Designing a minibinder against a DUF1016 domain

The surface that the binder covers on the DUF1016 N-terminal domain-containing protein from Segatella hominis is built from helices and the loops between them. Aromatic and aliphatic side chains lie there among polar and charged ones.

Target sequence: MSEDLKERYPKMGVSSRQLWNIKKFYERYAGHDEKVLRSVALLPWSHNLLLLSKGLNDEATLYYAQETVTKGWNRDLLLNAIKLKI

Starting binder, a 94-residue minibinder: MSLREYAEELQERVEKEKKILREFLKKNGSGYDWILDAFEDIEKHAETSPSEAFDKIERVLDKLAEKGVSPEVKQFAIRIFFLIIILAILAFFS

This is the structural model for those sequences.
Amino acid sequence: MSEDLKERYPKMGVSSRQLWNIKKFYERYAGHDEKVLRSVALLPWSHNLLLLSKGLNDEATLYYAQETVTKGWNRDLLLNAIKLKI
Amino acid sequence: MSLREYAEELQERVEKEKKILREFLKKNGSGYDWILDAFEDIEKHAETSPSEAFDKIERVLDKLAEKGVSPEVKQFAIRIFFLIIILAILAFFS
């Protein structure tokens, strides 16, 4: 099942949703460049959930994570930056 | 900063956050020491058997829901799990 299905069923129990997110985080970053992991590890959980939801590749993930730290973006600013491809 | 230094800093942060969570839960009732045992158990499995670690995380989240803890407590526990998973992934590079 794709990410679209998960987005259509946001009413899953809180425990199930959080566990799924932790699994997605593991799957996304395990085996990838350590630099990417180190950059996202600096971000709050809410920002990480956002990055996971956008299907970004490693280069884009690294870029937005670094920009978030450098510019002090909150979640909404990060979302807007991704949407505008800044 | 080297990978080793970064991992050590994260481990120190994990231990500090566990203490904070434990003290918070302790103020809300006795018997919350089980969560420290659970974190240790999850840490043991995270590097070698991620599926078992995830199962154990699920059990903790279910137990917290049963106890009716506040959203803040749940967020704190999830953040600790998140950090533990980060450390497990970093171990592949050490």

The binder's third helix lies along target residues S15, L19, I22, K23 and Y26, while its fourth reaches from target Q18 and W45 across F25 to L37 and E34. All structures and outcomes here come from computation, and none has been checked by experiment. Substitutions always refer to the binder, and each design is compared with the parent sequence, the best one so far.

What happens when L3I/I85V/F93L reshapes hydrophobic side chains near both ends of the binder? Prediction: binding is reduced, and the model cannot place the binder reliably. In the parent sequence, I85 rests against target I22 and Y26, F93 meets target E34, and L3 only grazes the target. Smaller side chains at 85 and 93 may cover too little surface, but the three effects cannot be separated.

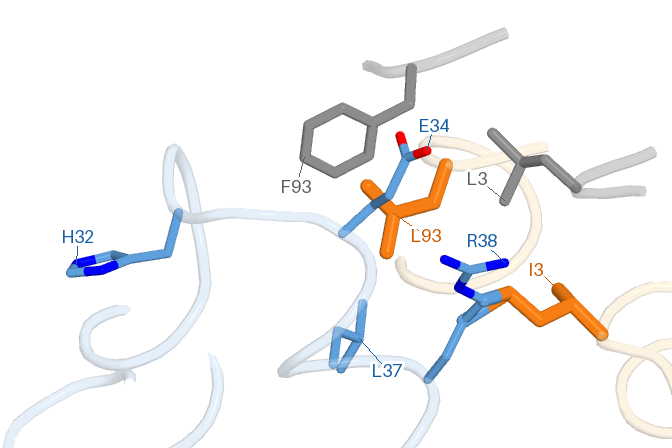
F93L and L3I near target H32, E34, L37 and R38, with old side chains in gray, new ones in orange and target residues in blue. Dashes in these pictures mark polar contacts in a single prediction; a bond that most other predictions lack is treated as absent in the text.

What does S2D do in the binder's opening loop? Prediction: binding is essentially unchanged. Serine and aspartate both merely brush target R38. A negative charge could pair with arginine, but no such pairing appears, and the parent sequence stays.

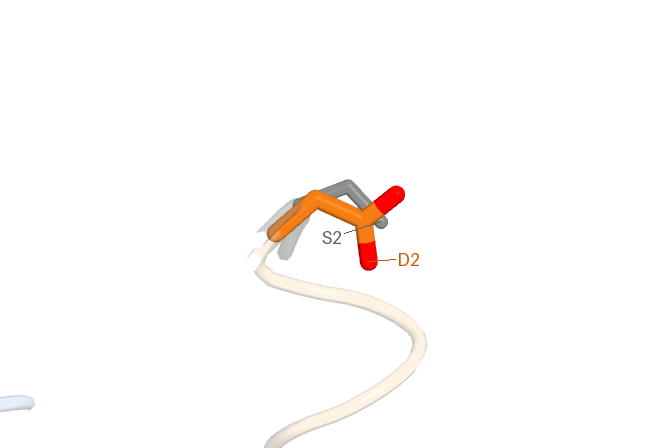
S2D, with no target residue close enough to be drawn.

How does F54R/I89R/L90K, with positive charges on helices 3 and 4, fare? Prediction: binding is reduced, with no dependable arrangement of the complex. Binder F54 normally lies against target I22, K23 and Y26, I89 against target F25, Y26, Y29, A30 and L37, and L90 against target L37. Burying charges on this largely nonpolar surface probably costs more than it returns.

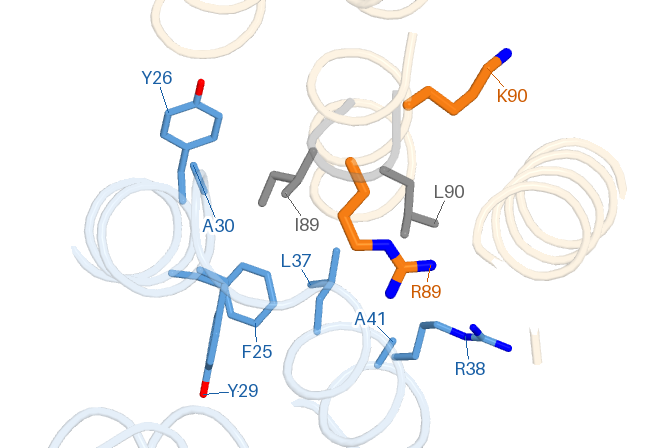
I89R and L90K laid onto the parent's pose, near target F25, Y26, Y29, A30 and L37.

And I89Y alone, on helix 4? Prediction: this substitution reduces binding and leaves the binder's position uncertain. Isoleucine sits among target F25, Y26, Y29, A30 and L37. Aromatic neighbours might seem to invite another ring, but tyrosine is longer, flatter and tipped with a hydroxyl, and the space appears to suit a compact aliphatic group.

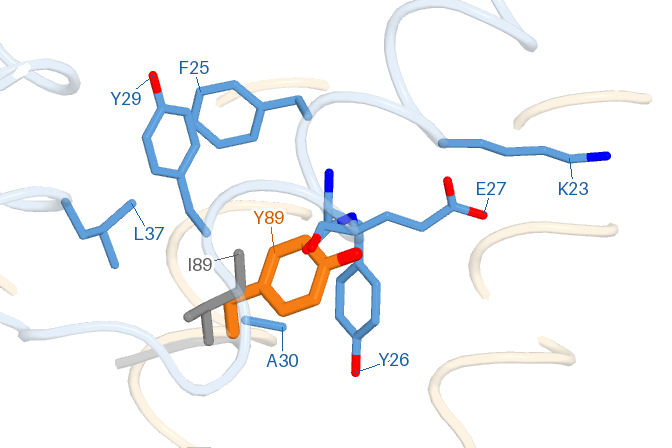
I89Y laid onto the parent's pose, near target F25, Y26, Y29, A30 and L37.

What follows from Y6K/A65L/I78V, spread over three helices? Prediction: reduced binding, without a convincing docked structure. Binder Y6 lies against target R38 and I78 against target Q18, while A65 has no lasting contact. Lysine may be repelled by the arginine, and valine has less reach than isoleucine, though neither is tested alone.

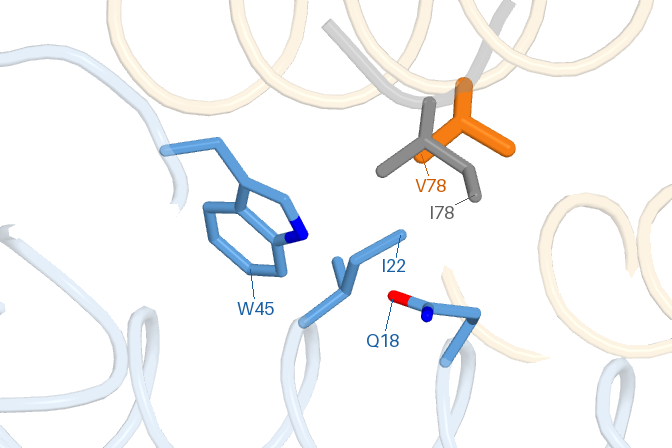
I78V laid onto the parent's pose, near target Q18, I22 and W45.

Now consider F54I/I78L/F92E, on helices 3 and 4: which way does it go? Prediction: binding is reduced, and no well-defined complex emerges. In the parent sequence, I78 touches target Q18 and F92 scarcely reaches target Y26. F54 has the broadest contact of the three, across target I22, K23 and Y26, so losing its ring is a plausible but unproven cause.

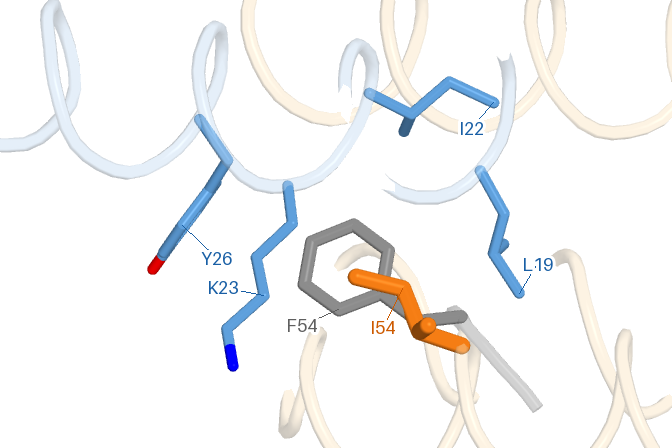
F54I near target L19, I22, K23 and Y26.

What if S2D joins two helix 4 substitutions, as S2D/I86R/F92Y? Prediction: the combination reduces binding, and the binder finds no clear seat. S2D made little difference alone, and F92 hardly meets target Y26. Suspicion therefore falls on I86R, which puts a long, charged side chain where isoleucine fits against nonpolar target F25 and A41.

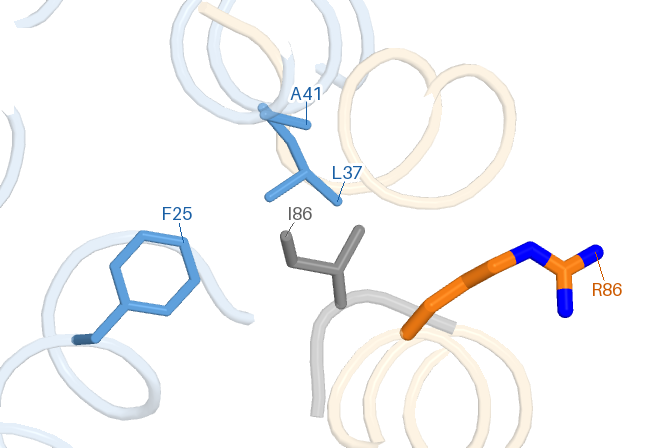
I86R laid onto the parent's pose, near target F25, L37 and A41.

What is the effect of F54L/I85Y/I86L, which leaves the charge as it is? Prediction: binding is reduced, and the placement cannot be trusted. Binder F54 and I85 share target I22 and Y26, and I86 lies on target F25 and A41. Taking a ring from one position and adding one at another may spoil the fit even though the surface stays largely hydrophobic.

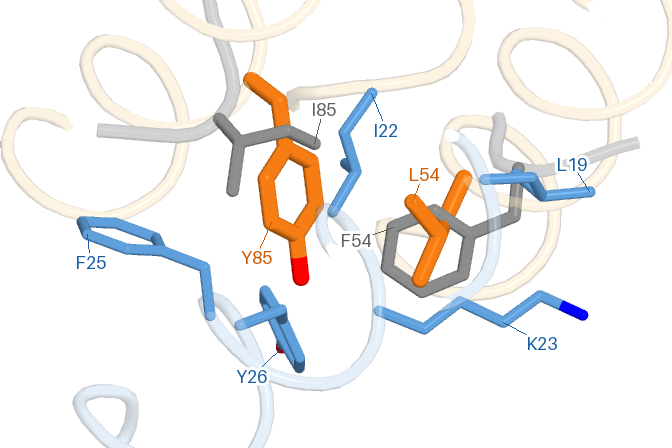
F54L and I85Y laid onto the parent's pose, near target L19, I22, K23, F25 and Y26.

How about S2P/K74L/F82M, in the opening loop and helix 4? Prediction: binding is greatly improved, and this becomes the parent sequence. Binder M82 keeps the phenylalanine's contacts with target F25 and W45 and adds target I22, while binder D62 gains a hydrogen bond to target S15. P2 still only skims target R38, and position 74 has no consistent contact before or after. Flexible methionine may settle between the target's rings better than rigid phenylalanine, but the gain belongs to the three substitutions together.

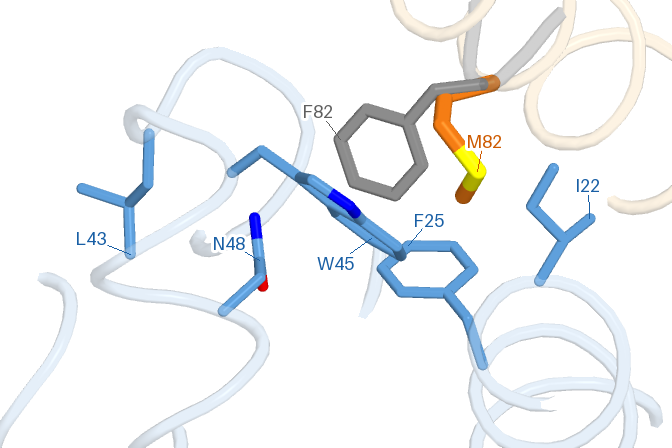
F82M near target I22, F25, L43, W45 and N48.

What does L83E do on helix 4? Prediction: it reduces binding. Leucine lightly touches target A41 and L42, and glutamate loses even that. So small a contact explains little, though a charge may be unwelcome beside these nonpolar residues.

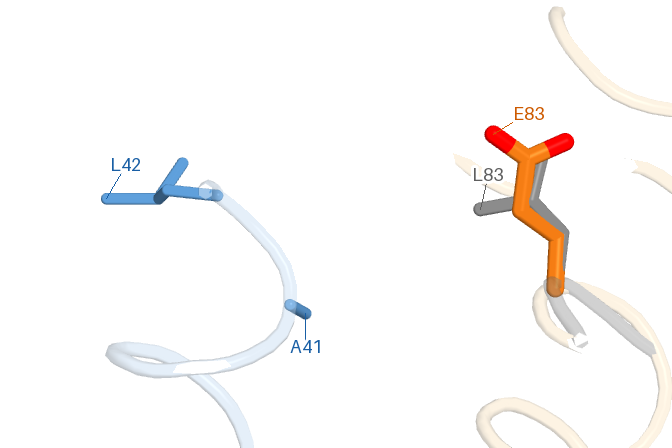
L83E near target A41 and L42.

What about I86L, an exchange of isomers on the same helix? Prediction: binding is sharply reduced. Both side chains contact target F25, L37 and A41, so the partners do not explain the loss. Isoleucine branches closer to the backbone than leucine does, and that exact shape may be what this spot requires.

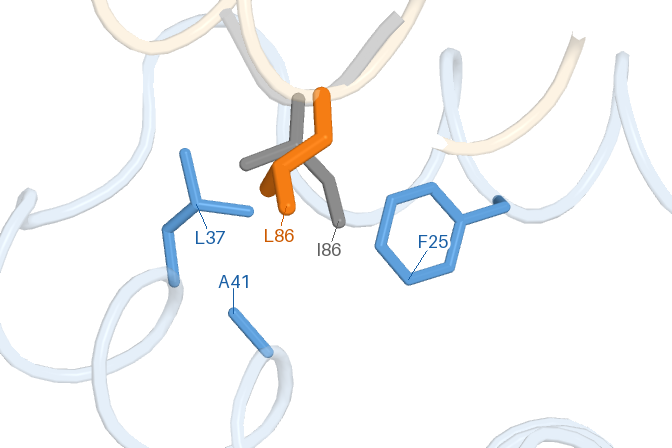
I86L near target F25, L37 and A41.

Where does A65E, on helix 3, take the design? Prediction: binding is improved, and the substitution is kept. Alanine makes no persistent contact, whereas glutamate just reaches target V14 and S15. The touch is light, but a carboxylate can accept hydrogen bonds from serine and from backbone NH groups, which may suit this polar edge.

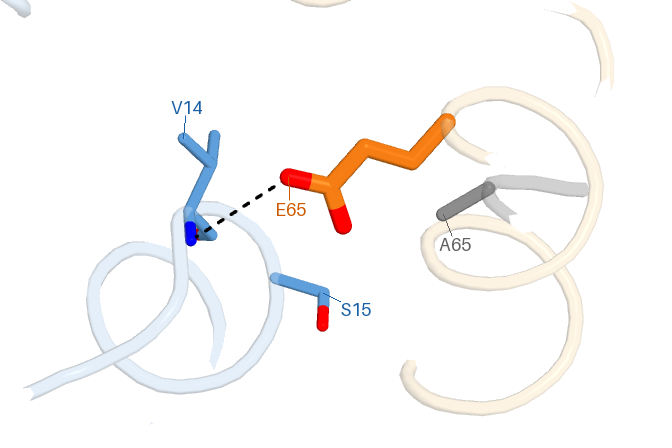
A65E near target V14 and S15.

What comes of removing a charge from helix 4 with R79Q? Prediction: improved binding, so Q79 joins the parent sequence. Arginine hydrogen-bonds to the backbone of target A41 and L43, while glutamine bonds to the backbone of target W45. Binder L3 also comes to rest on target E34. The shorter, neutral amide may satisfy the target backbone without the cost of partly burying a charge.

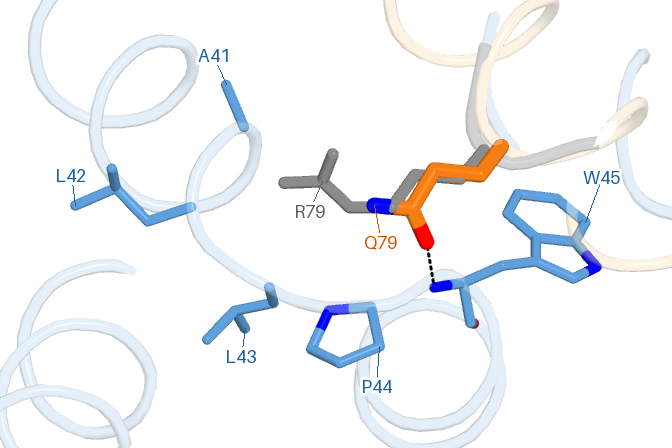
R79Q near target A41, L42, L43, P44 and W45.

Does L74M, on helix 4, make a difference? Prediction: binding is about the same. In the current parent sequence leucine brushes target V14, and methionine makes no regular contact. The position appears peripheral, and L74 stays.

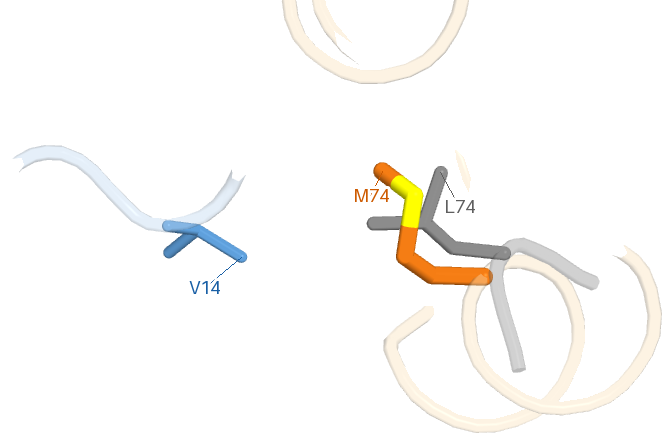
L74M near target V14.

How does helix 4 respond to M82W/I89W/F93K? Prediction: binding is reduced by a wide margin. Binder W82 retains target F25, W45 and N48 and adds A41, and W89 has the same partners as isoleucine. K93 trades packing on target D33 and E34 for a hydrogen bond to the backbone of target H32. Elsewhere, binder L3 shifts from target E34 to R38, binder I57 loses target I22, and Q79 loses its bond to target W45. The bulky rings may be levering the binder out of position, although K93 could contribute.

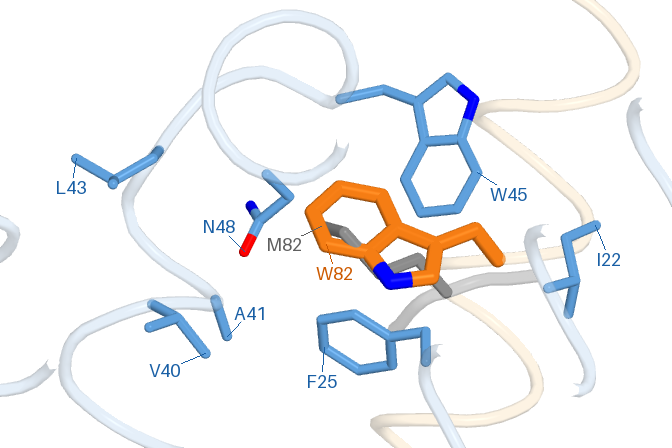
M82W near target I22, F25, A41, W45 and N48.

What happens with M1D/Q75F/I86R, at the N-terminus and on helix 4? Prediction: binding is strongly reduced, and the model settles on no credible complex. Binder M1 bonds to target R38 through its backbone, and Q75 only grazes target W45 and S46. Arginine at 86 again faces nonpolar target F25, L37 and A41, making it the likeliest cause, though it is not isolated here.

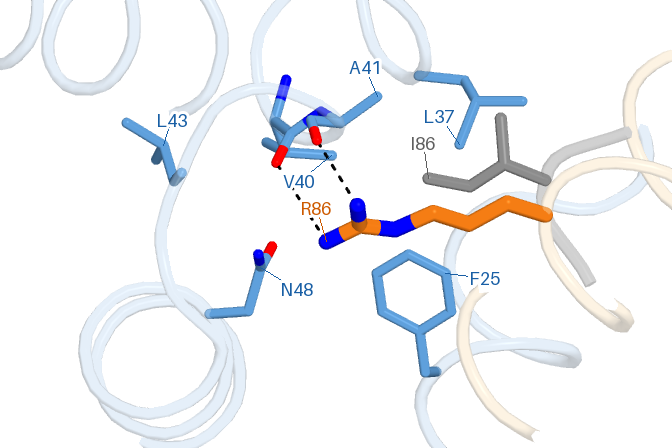
I86R near target F25, L37, V40 and A41.

And I78L/L90N/F92E, all on helix 4? Prediction: binding is improved, giving a new parent sequence. Binder E92 hydrogen-bonds to target Y26, where phenylalanine had no stable contact. L78 keeps target Q18 and W45 but gives up I22, which binder F81 now meets, and binder L61 gains target Q18 and L19. N90 only skims target L37, where leucine lay against both E34 and L37, and binder L3 also leaves target E34. The new hydrogen bond and repacking may outweigh these losses. I78L and F92E earlier accompanied F54I in a design predicted to bind less well, which points toward F54I there, although the parent sequence also differed.

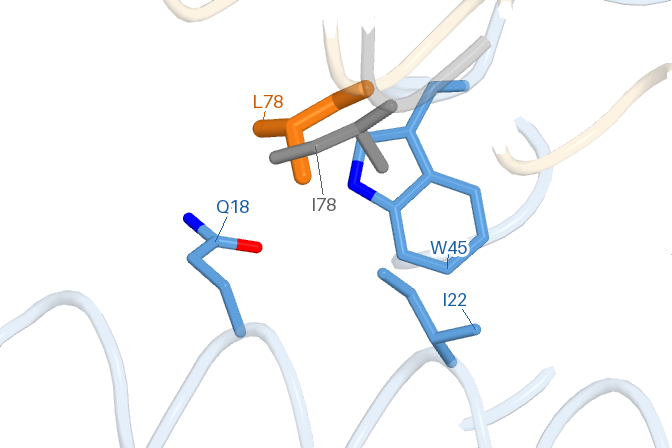
I78L near target Q18, I22 and W45.

What results from M1Q/I57V/L78A, at the N-terminus and on helices 3 and 4? Prediction: a large reduction in binding. Position 1 loses its backbone bond to target R38, position 57 moves from target I22 to L19, and A78 keeps target Q18 but no longer reaches W45. Binder Q79 also loses its bond to target W45, and M82 loses target P44 and N48. New contacts from binder E65 and L74 to target S15 and V14 apparently do not compensate. Shortening the side chains at 57 and 78 probably loosens the central packing.

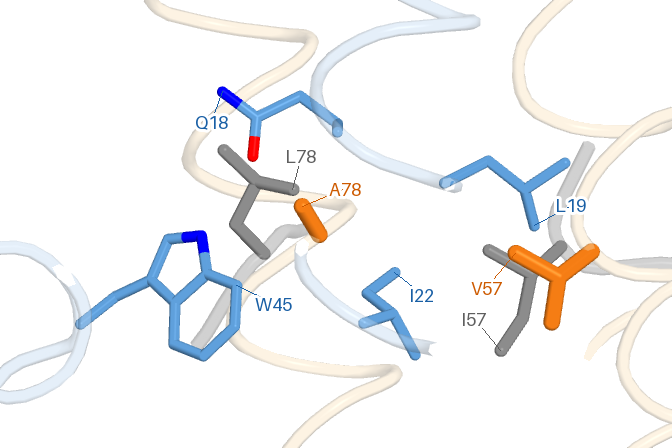
L78A and I57V near target Q18, L19, I22 and W45.

The best design overall carries S2P/A65E/K74L/I78L/R79Q/F82M/L90N/F92E. Its predicted binding is greatly improved over the start, and its interface is modelled with confidence.

Final binder: MPLREYAEELQERVEKEKKILREFLKKNGSGYDWILDAFEDIEKHAETSPSEAFDKIERVLDKLEEKGVSPEVLQFALQIFMLIIILAINAEFS

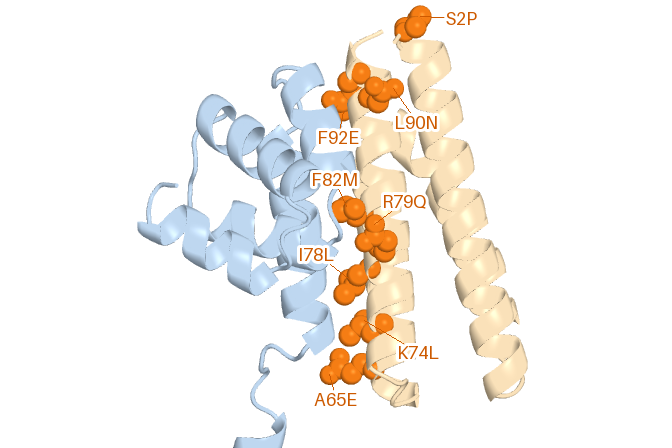
The whole final complex, with the target in pale blue, the binder in pale orange and side chains that differ from the start as orange spheres.

What, then, does this target want? The predictions favor a closely fitted hydrophobic core. The clearest cases are binder I86, against target F25, L37 and A41, and binder I89, against target Y26, Y29, A30 and L37. With less certainty, because they changed only in combinations, they favor F54 over target I22, K23 and Y26, isoleucine at 57 and 85, leucine at 78, and flexible M82 beside target F25 and W45. Binder Y6 and F93 remain against target R38 and E34, respectively.

Around that core, the predictions favor polar side chains with hydrogen-bond partners. In the final model, binder D62 and E65 bond to target S15, Q79 to the backbone of target W45, and E92 to target Y26. Binder positions 2 and 74 appear more forgiving. The predictions argue against charges in the core or glutamate at 83, bulky rings at 82 and 89, and shortened core side chains, and they warn that even leucine is a poor stand-in for isoleucine at 86.